Interviewer: What surface of the target does the binder cover?

Designer: A largely helical patch, with a few loop residues, on a bacterial ABC transporter, of which the sequence may be a single domain. The binder is a nanobody. Every structure and binding effect here, however believable, is computed rather than measured.

Interviewer: The target sequence is: MPATPVLRVHRLTKTYASGSRTLTVLRDVSFAVAEGETCAIVGPSGSGKTTLLGLCAGLDDPTEGTVELCGIDLGPLSEDARAEVRNRYVGFVFQTFQLIPTLTALENVMVPAELRGETGVLDHARALLEQVGLGDRLDHYPAQLSGGEQQRVALARAFINRPTILFADEPTGNLDDETGTAIERLIFDLNRAAGTTLVIVTHDLDLARRTGRIIRLKGGRVVSDEPTAVSGAVQDEPVEEGPVEERSVAS

The starting nanobody is: EVQLLESGGGEVQPGGSLRLSCAASGFTISYYVMSWYRQAPGKQREWVSTILFEGSLKYAESVKGRFTISRDNAKNTLYLQMSSLRAEDTAVYYCARGKILGGDFENPASYDVWGQGTLVTVKP

The two are predicted to dock like this:
């Protein structure tokens, strides 16, 4: 039997009240993510991707089902206890960066660690910012930073507490193509350097194919859950009409 | 300022053991990816082992099961415990501090600080 997964989602359902009706956004969703695994969650607008990520990270409660993070069932926890689990085990990167505008880059990175009372927080935050290429920007406020620089700050912040799992919600969605490519590279460089588990929500299939596994949502349900590169084959190659069939799977 | 200083090298018989140390100054090793490399006479530098930022351990196939990387954060020191040594392990061993941009432990260009090296000789 393999070790306990870092994330286990079991029969997860989320329903919201909307006037006199209910809206079910997630329906009976189950999957598990192993330590060190990289995984993308993809799907069309309204498929429930962002709702699912928020439930997995303990930011909201499911209507039914369970979420376990690092072997801890989030359901019975108080909100304060869930916040403690998030602070200890979870890194989060948002499309809109979510930096505190009255704090410098350095101060933004320090916030999650200051809640834990650790020594050396300043030196650690400085080292992370230097390693993401912002050694010359430590005292800059978010308004003085480009979108790519703000996302580098957010990435450093996400790693200050040495999380077991990183959730990234459309991490390059607000960035131009060149900057977005650089941030994608940094996310995977950090994942390798830190050894963390990575779950990315994205509509970008090229980004999703860089992870080891793709989970596809539609209508609030998992419709597929497949390794990206099992046996070295890449699926979804266009099929041409004709008598030739020597085509190996290449996509 | 930022420096890495290896020690513990020497001569050993086949099947023997050595422990290499790498004392770091000017930075905190637990904030970085740290690695051991080695260079045999006439060869390119070869990746040996890495300890990742969060503490996960990686090893080259040629040393897996025989070498153990570790760190002591209180002493700011990286270690390589070598056992079951073989003639082909003879090399100068280097400690290196990793750069996050690059992410490839097996590529020397991923490292921005190197020690001077310590010689390990396994007698024929």
């Amino acid at each position: 039997m393999p070790a306990t997964p870092v994330l286990r989602v079991h029969r997860l359902t989320k329903t919201y009240a909307s006037g006199s009706r209910t809206l079910t956004v997630l329906r009976d969703v189950s999957f598990a993510v192993a330590e060190g695994e990289t995984c993308a969650i993809v799907g069309p607008s309204g498929s429930g991707k962002t709702t699912l990520l928020g439930l997995c990270a303990g930011l909201d409660d499911p209507t039914e089902g369970t979420v376990e993070l690092c072997g801890i069932d989030l359901g019975p926890l108080s909100e304060d206890a869930r916040a403690e689990v998030r602070n200890r085990y979870v890194g989060f990167v948002f499309q809109t960066f979510q930096l505190i505008p009255t704090l410098t880059a350095l101060e933004n990175v320090m916030v999650p660690a200051e809640l834990r009372g650790e020594t050396g927080v300043l030196d650690h935050a400085r080292a992370l910012l230097e390693q993401v290429g912002l050694g010359d920007r430590l005292d800059h406020y978010p308004a003085q930073l480009s979108g790519g620089e703000q996302q580098r700050v957010a990435l450093a912040r996400a790693f200050i507490n040495r999380p077991t799992i990183l959730f990234a919600d459309e991490p390059t969605g607000n960035l131009d193509d060149e900057t977005g490519t650089a941030i994608e590279r940094l996310i995977f460089d950090l994942n390798r350097a830190a050894g963390t588990t990575l779950v990315i929500v994205t509509h970008d299939l090229d980004l999703a194919r860089r992870t080891g596994r793709i989970i596809r949502l539609k209508g609030g349900r998992v419709v597929s859950d497949e390794p990206t590169a099992v046996s070295g084959a890449v699926q979804d190659e266009p099929v041409e009409e004709g008598p030739v069939e020597e085509r190996s799977v290449a996509s | 300022e930022v420096q890495l200083l290896e020690s513990g090298g020497g001569e050993v018989q086949p099947g023997g053991s050595l422990r290499l140390s790498c004392a770091a100054s000017g930075f905190t090793i637990s904030y970085y990816v740290m690695s051991w490399y080695r260079q045999a006479p006439g060869k390119q530098r070869e990746w040996v082992s890495t300890i990742l930022f969060e503490g996960s351990l990686k090893y080259a196939e040629s040393v897996k099961g025989r070498f153990t990387i570790s760190r002591d954060n209180a002493k700011n020191t990286l270690y390589l415990q070598m056992s079951s040594l073989r003639a082909e392990d003879t090399a100068v061993y280097y400690c290196a501090r990793g750069k996050i941009l690059g992410g490839d432990f097996e590529n020397p260009a991923s490292y921005d600080v190197w020690g001077q090296g310590t010689l390990v000789t396994v007698k024929p």

Numbering runs sequentially along each chain, without an antibody scheme. What does the replacement E54N do?

Designer: The binder's Glu54, in CDR2, rests against target Ala194. The mutant is predicted to bind far more tightly and becomes the parent sequence, the one to build on and compare against. Asn54 hydrogen-bonds to the backbone of Ala194 and also touches target Gly195. A neutral amide can donate a hydrogen bond, as a carboxylate cannot, which probably suits the exposed backbone at this helix end.

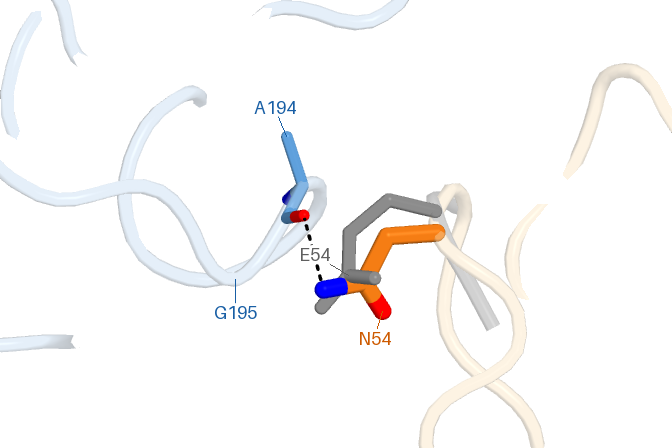
E54N beside target Ala194 and Gly195, with the old side chain gray, the new one orange and target residues blue. Throughout, dashed lines are the polar contacts of just the one model drawn; a bond that most other predictions lack is treated as absent in the text.

Interviewer: What about I100L, in CDR3?

Designer: Binder Ile100 lies against target Gln131, Asp189 and Leu190. This mutant comes out behind in the prediction, so isoleucine stays. Leu100 keeps Gln131 and Leu190 but loses Asp189, and contacts shift around binder Phe53 and Leu101. Both side chains are hydrophobic and equal in size, so the position of the branch probably matters.

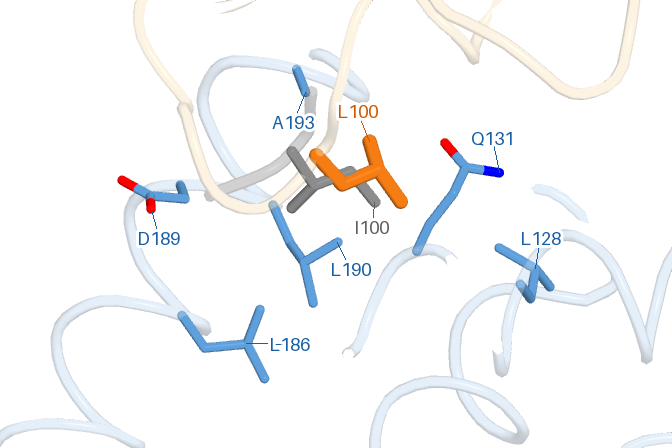
I100L, with target residues including Gln131, Asp189 and Leu190.

Interviewer: How does Y31E fare?

Designer: Tyr31, in the binder's CDR1, lies across target Asp123, His124 and Ala127, while its backbone hydrogen-bonds to target Gln131. The mutant underperforms in silico by a wide margin. Its position on the target is too uncertain to describe contacts. Losing a broad ring and bringing a negative charge near Asp123 could both contribute.

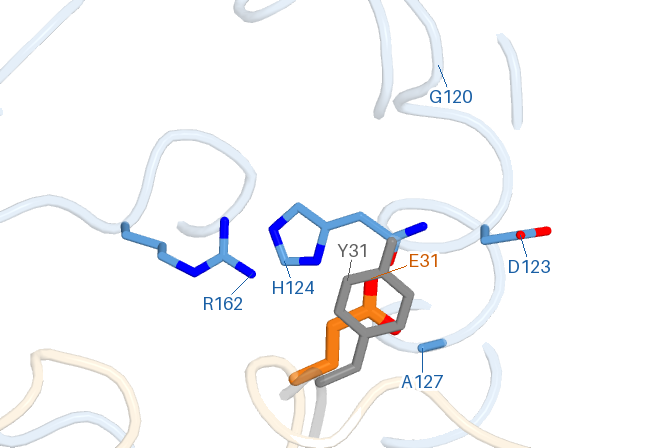
Y31E, with target Asp123, His124 and Ala127 among the residues drawn.

Interviewer: And Y31N together with I100Y?

Designer: These replace the binder's ring over target Asp123, His124 and Ala127, and its isoleucine against target Gln131, Asp189 and Leu190. The mutant is expected to be a much weaker binder. Asn31 gains hydrogen bonds to target Asp123, His124 and Arg162, but Tyr100 only grazes Gln131, and binder Gly102 and Gly103 lose their backbone bonds to the target. The new polar contacts apparently cannot make up for what is lost, though neither replacement can be blamed alone.

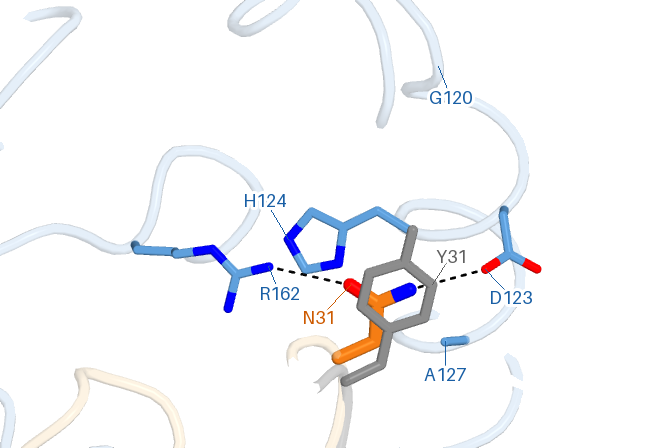
Y31N, with target residues including Asp123, His124 and Arg162.

Interviewer: Back in CDR2, what happens with F53L?

Designer: Binder Phe53 sits against target Ala193 and Ala194, and its backbone hydrogen-bonds to target Arg162 and to the backbone of Ala193. The mutant comes out far ahead in the prediction and is the new parent sequence. Leu53 keeps all those contacts, and binder Leu101 now reaches target Val132. A smaller hydrophobic side chain may settle more easily against the alanines, but the contacts hardly explain so large a gain.

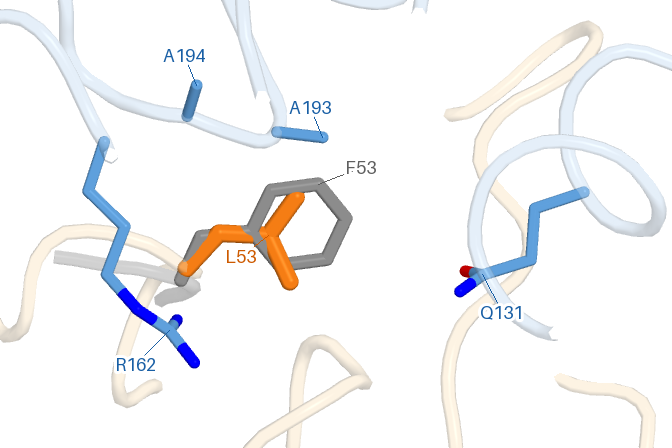
F53L beside target Gln131, Arg162, Ala193 and Ala194.

Interviewer: What comes of combining Y31S and G103H?

Designer: Binder Tyr31 covers the patch around target His124, and Gly103, in CDR3, bonds through its backbone to target Arg192. The pair is predicted to bind far more weakly. Ser31 hydrogen-bonds to His124 but gives up the ring's packing. His103 keeps the backbone bond and touches target Ala193, while binder Leu101 and Phe105 lose their target contacts. Reduced packing in either loop could be responsible.

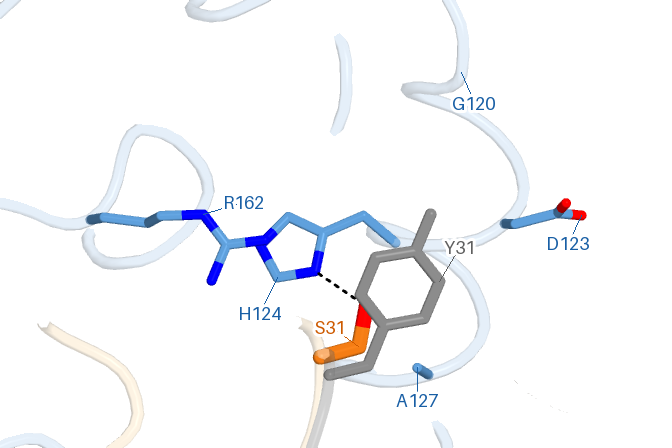
Y31S, with target residues including Asp123, His124 and Ala127.

Interviewer: And Y31Q on its own?

Designer: The binder again gives up the tyrosine spanning target Asp123, His124 and Ala127. In the prediction, this mutant falls far behind the parent sequence. Gln31 still touches His124 and Ala127 and keeps the backbone bond to target Gln131, but misses Asp123. Together with the other replacements here, that suggests the patch favors a broad aromatic surface over a smaller polar group.

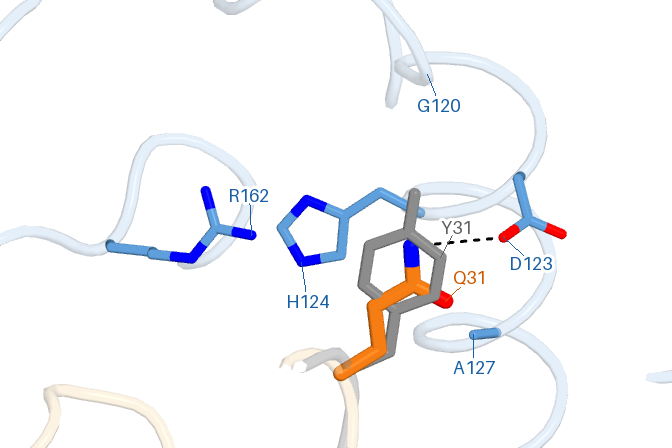
Y31Q, shown with target Asp123, His124, Ala127 and their neighbors.

Interviewer: What does I100Q do?

Designer: It puts an amide where binder Ile100 meets target Gln131, Asp189 and Leu190. A much weaker binder is expected, and no reliable arrangement of the complex emerges. My inference is that a polar side chain is a poor partner for the hydrophobic surface of Leu190.

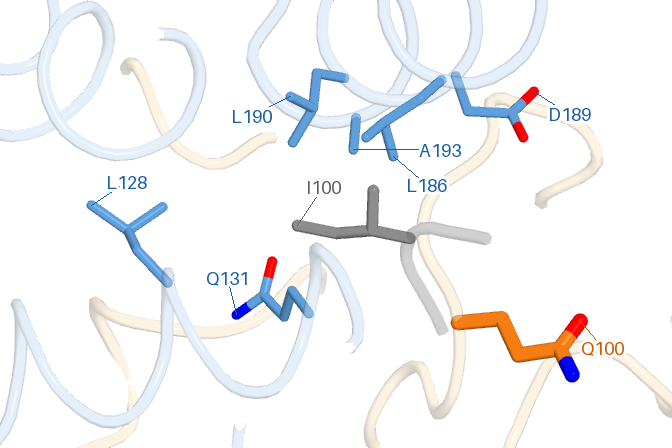
I100Q, with target residues including Gln131, Leu186 and Leu190.

Interviewer: How about G102A?

Designer: Gly102, in the binder's CDR3, makes a backbone hydrogen bond to target Asp189. The mutant heavily underperforms in silico. Ala102 has no lasting contact with the target. Glycine allows backbone angles and close approaches that other residues resist, so even a methyl group may disturb the loop shape behind that bond.

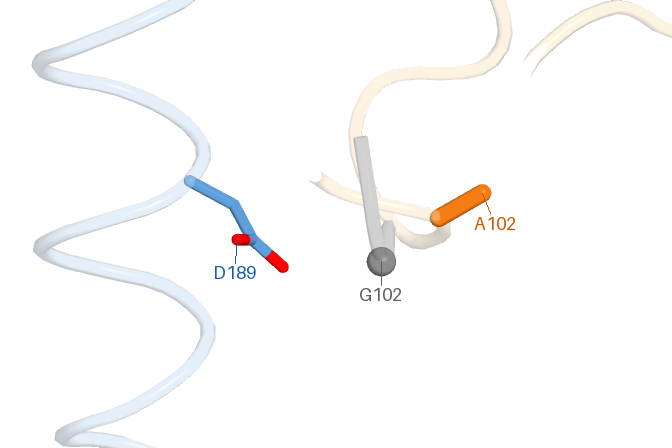
G102A beside target Asp189.

Interviewer: And S30G, in CDR1?

Designer: Binder Ser30 hydrogen-bonds through its backbone to target Arg162. Predicted binding is essentially unchanged, and the parent sequence keeps serine. Gly30 makes the same bond, which suggests that the serine hydroxyl contributes little.

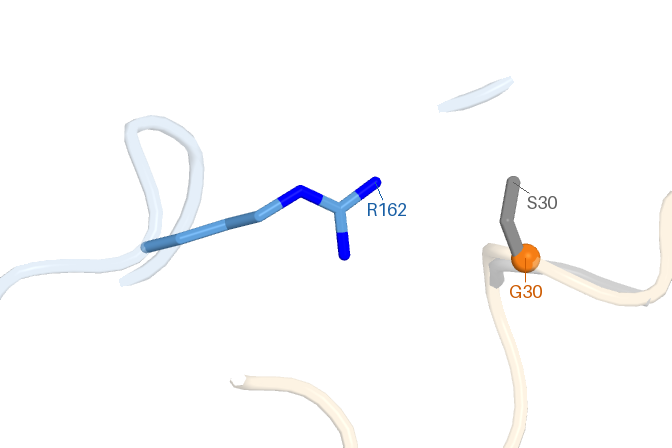
S30G beside target Arg162.

Interviewer: What does I100L do now that the parent sequence carries Leu53?

Designer: Binder Ile100 still rests on target Gln131, Asp189 and Leu190. Here the mutant is predicted to bind much more weakly. Leu100 touches those residues and target Val132 too, but binder Leu101 loses Val132, and binder Leu53 loses its backbone bond to target Arg162. In both backgrounds leucine alters contacts elsewhere, so isoleucine's shape probably fits the surrounding interface better.

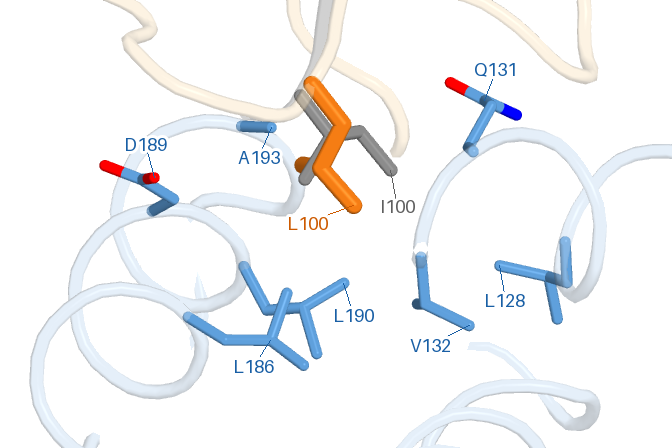
I100L, with target residues including Gln131, Val132, Asp189 and Leu190.

Interviewer: What about G98Y with L101I?

Designer: Both are in the binder's CDR3, where Gly98 only brushes target Gln131 and Leu101 leans on target Val132. The mutant outperforms the parent sequence in silico, and both replacements are carried forward. Ile101 keeps Val132, while Tyr98 makes only glancing contact with target Gln131, Arg192 and Ala193. Binder Ile100 gains contact with Ala193 as binder Leu52 and Phe105 lose it. The loop may be seated better, but the credit cannot be divided between the replacements.

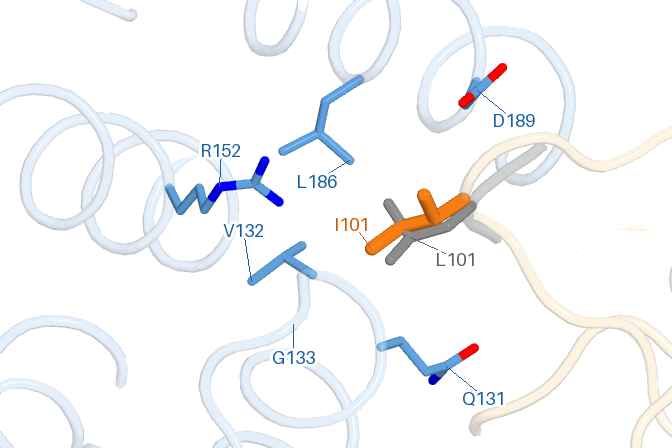
L101I, with target residues including Val132, Gly133, Arg152 and Leu186.

Interviewer: How do L53F and G102A fare together?

Designer: Binder Leu53 contacts target Arg162, Ala193 and Ala194, and binder Gly102 bonds to target Asp189. This mutant comes out far behind in the prediction. Phe53 keeps the contacts that leucine makes, whereas Ala102 loses its hold on the target. Phenylalanine and alanine are each disfavored in the earlier single comparisons at these positions, so both probably contribute.

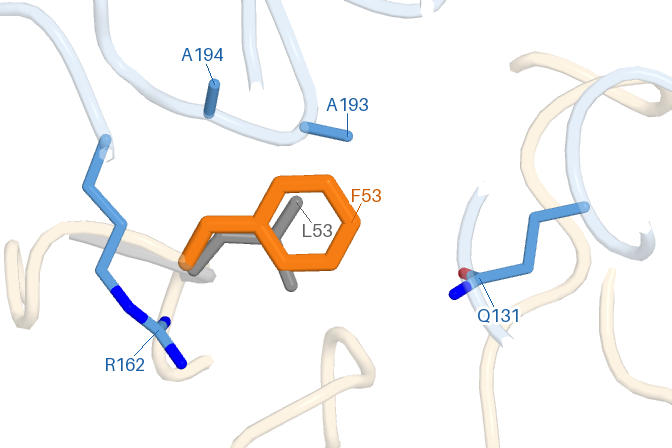
L53F beside target Gln131, Arg162, Ala193 and Ala194.

Interviewer: And S30T with Y98L?

Designer: Binder Ser30 has its backbone bond to target Arg162, and binder Tyr98 skims target Gln131, Arg192 and Ala193. The mutant is expected to be a weaker binder, so neither replacement is kept. Thr30 preserves the bond, and Leu98 retains only a faint touch on Gln131. These small differences do not clearly explain the result or show which replacement causes it.

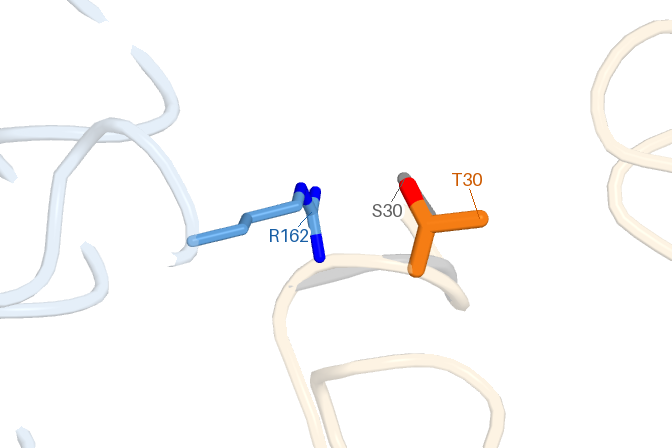
S30T beside target Arg162, with the old binder laid onto the new pose.

Interviewer: Which sequence ranks highest overall?

Designer: The one carrying F53L, E54N, G98Y and L101I. It is predicted to bind far more tightly than the starting nanobody, with a confidently modelled interface. Its sequence is: EVQLLESGGGEVQPGGSLRLSCAASGFTISYYVMSWYRQAPGKQREWVSTILLNGSLKYAESVKGRFTISRDNAKNTLYLQMSSLRAEDTAVYYCARYKIIGGDFENPASYDVWGQGTLVTVKP

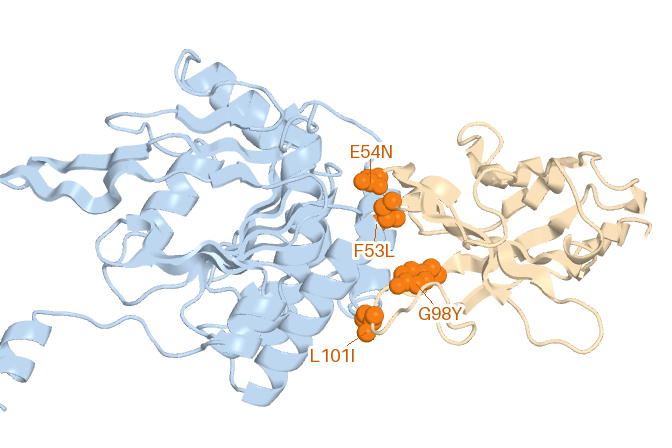
The whole final complex, with the target pale blue, the binder pale orange and the side chains that differ from the start as orange spheres.

Interviewer: What does this target want from a binder?

Designer: In CDR1, the predictions favor tyrosine at position 31, spread over target Asp123, His124 and Ala127, with binder Tyr32 alongside on target Ala127 and Gln131. Position 30 bonds through its backbone and accepts serine or glycine. In CDR2, they favor leucine over phenylalanine at 53, against target Ala193 and Ala194, and a neutral asparagine at 54 to bond with the backbone of target Ala194 and Gly195.

In CDR3, they favor isoleucine at 100 against target Gln131 and Leu190, and a hydrophobic side chain at 101 on target Val132, with binder Ile101 and Tyr98 supported only as a pair. Binder Gly102 and Gly103 supply backbone bonds to target Asp189 and Arg192, although the case for glycine itself is clear only at 102.

The predictions argue against smaller polar residues at binder position 31, glutamate at 54, alanine at 102, and glutamine or even leucine at 100. An added hydrogen bond or contact seems to help only when the rest of the interface still fits.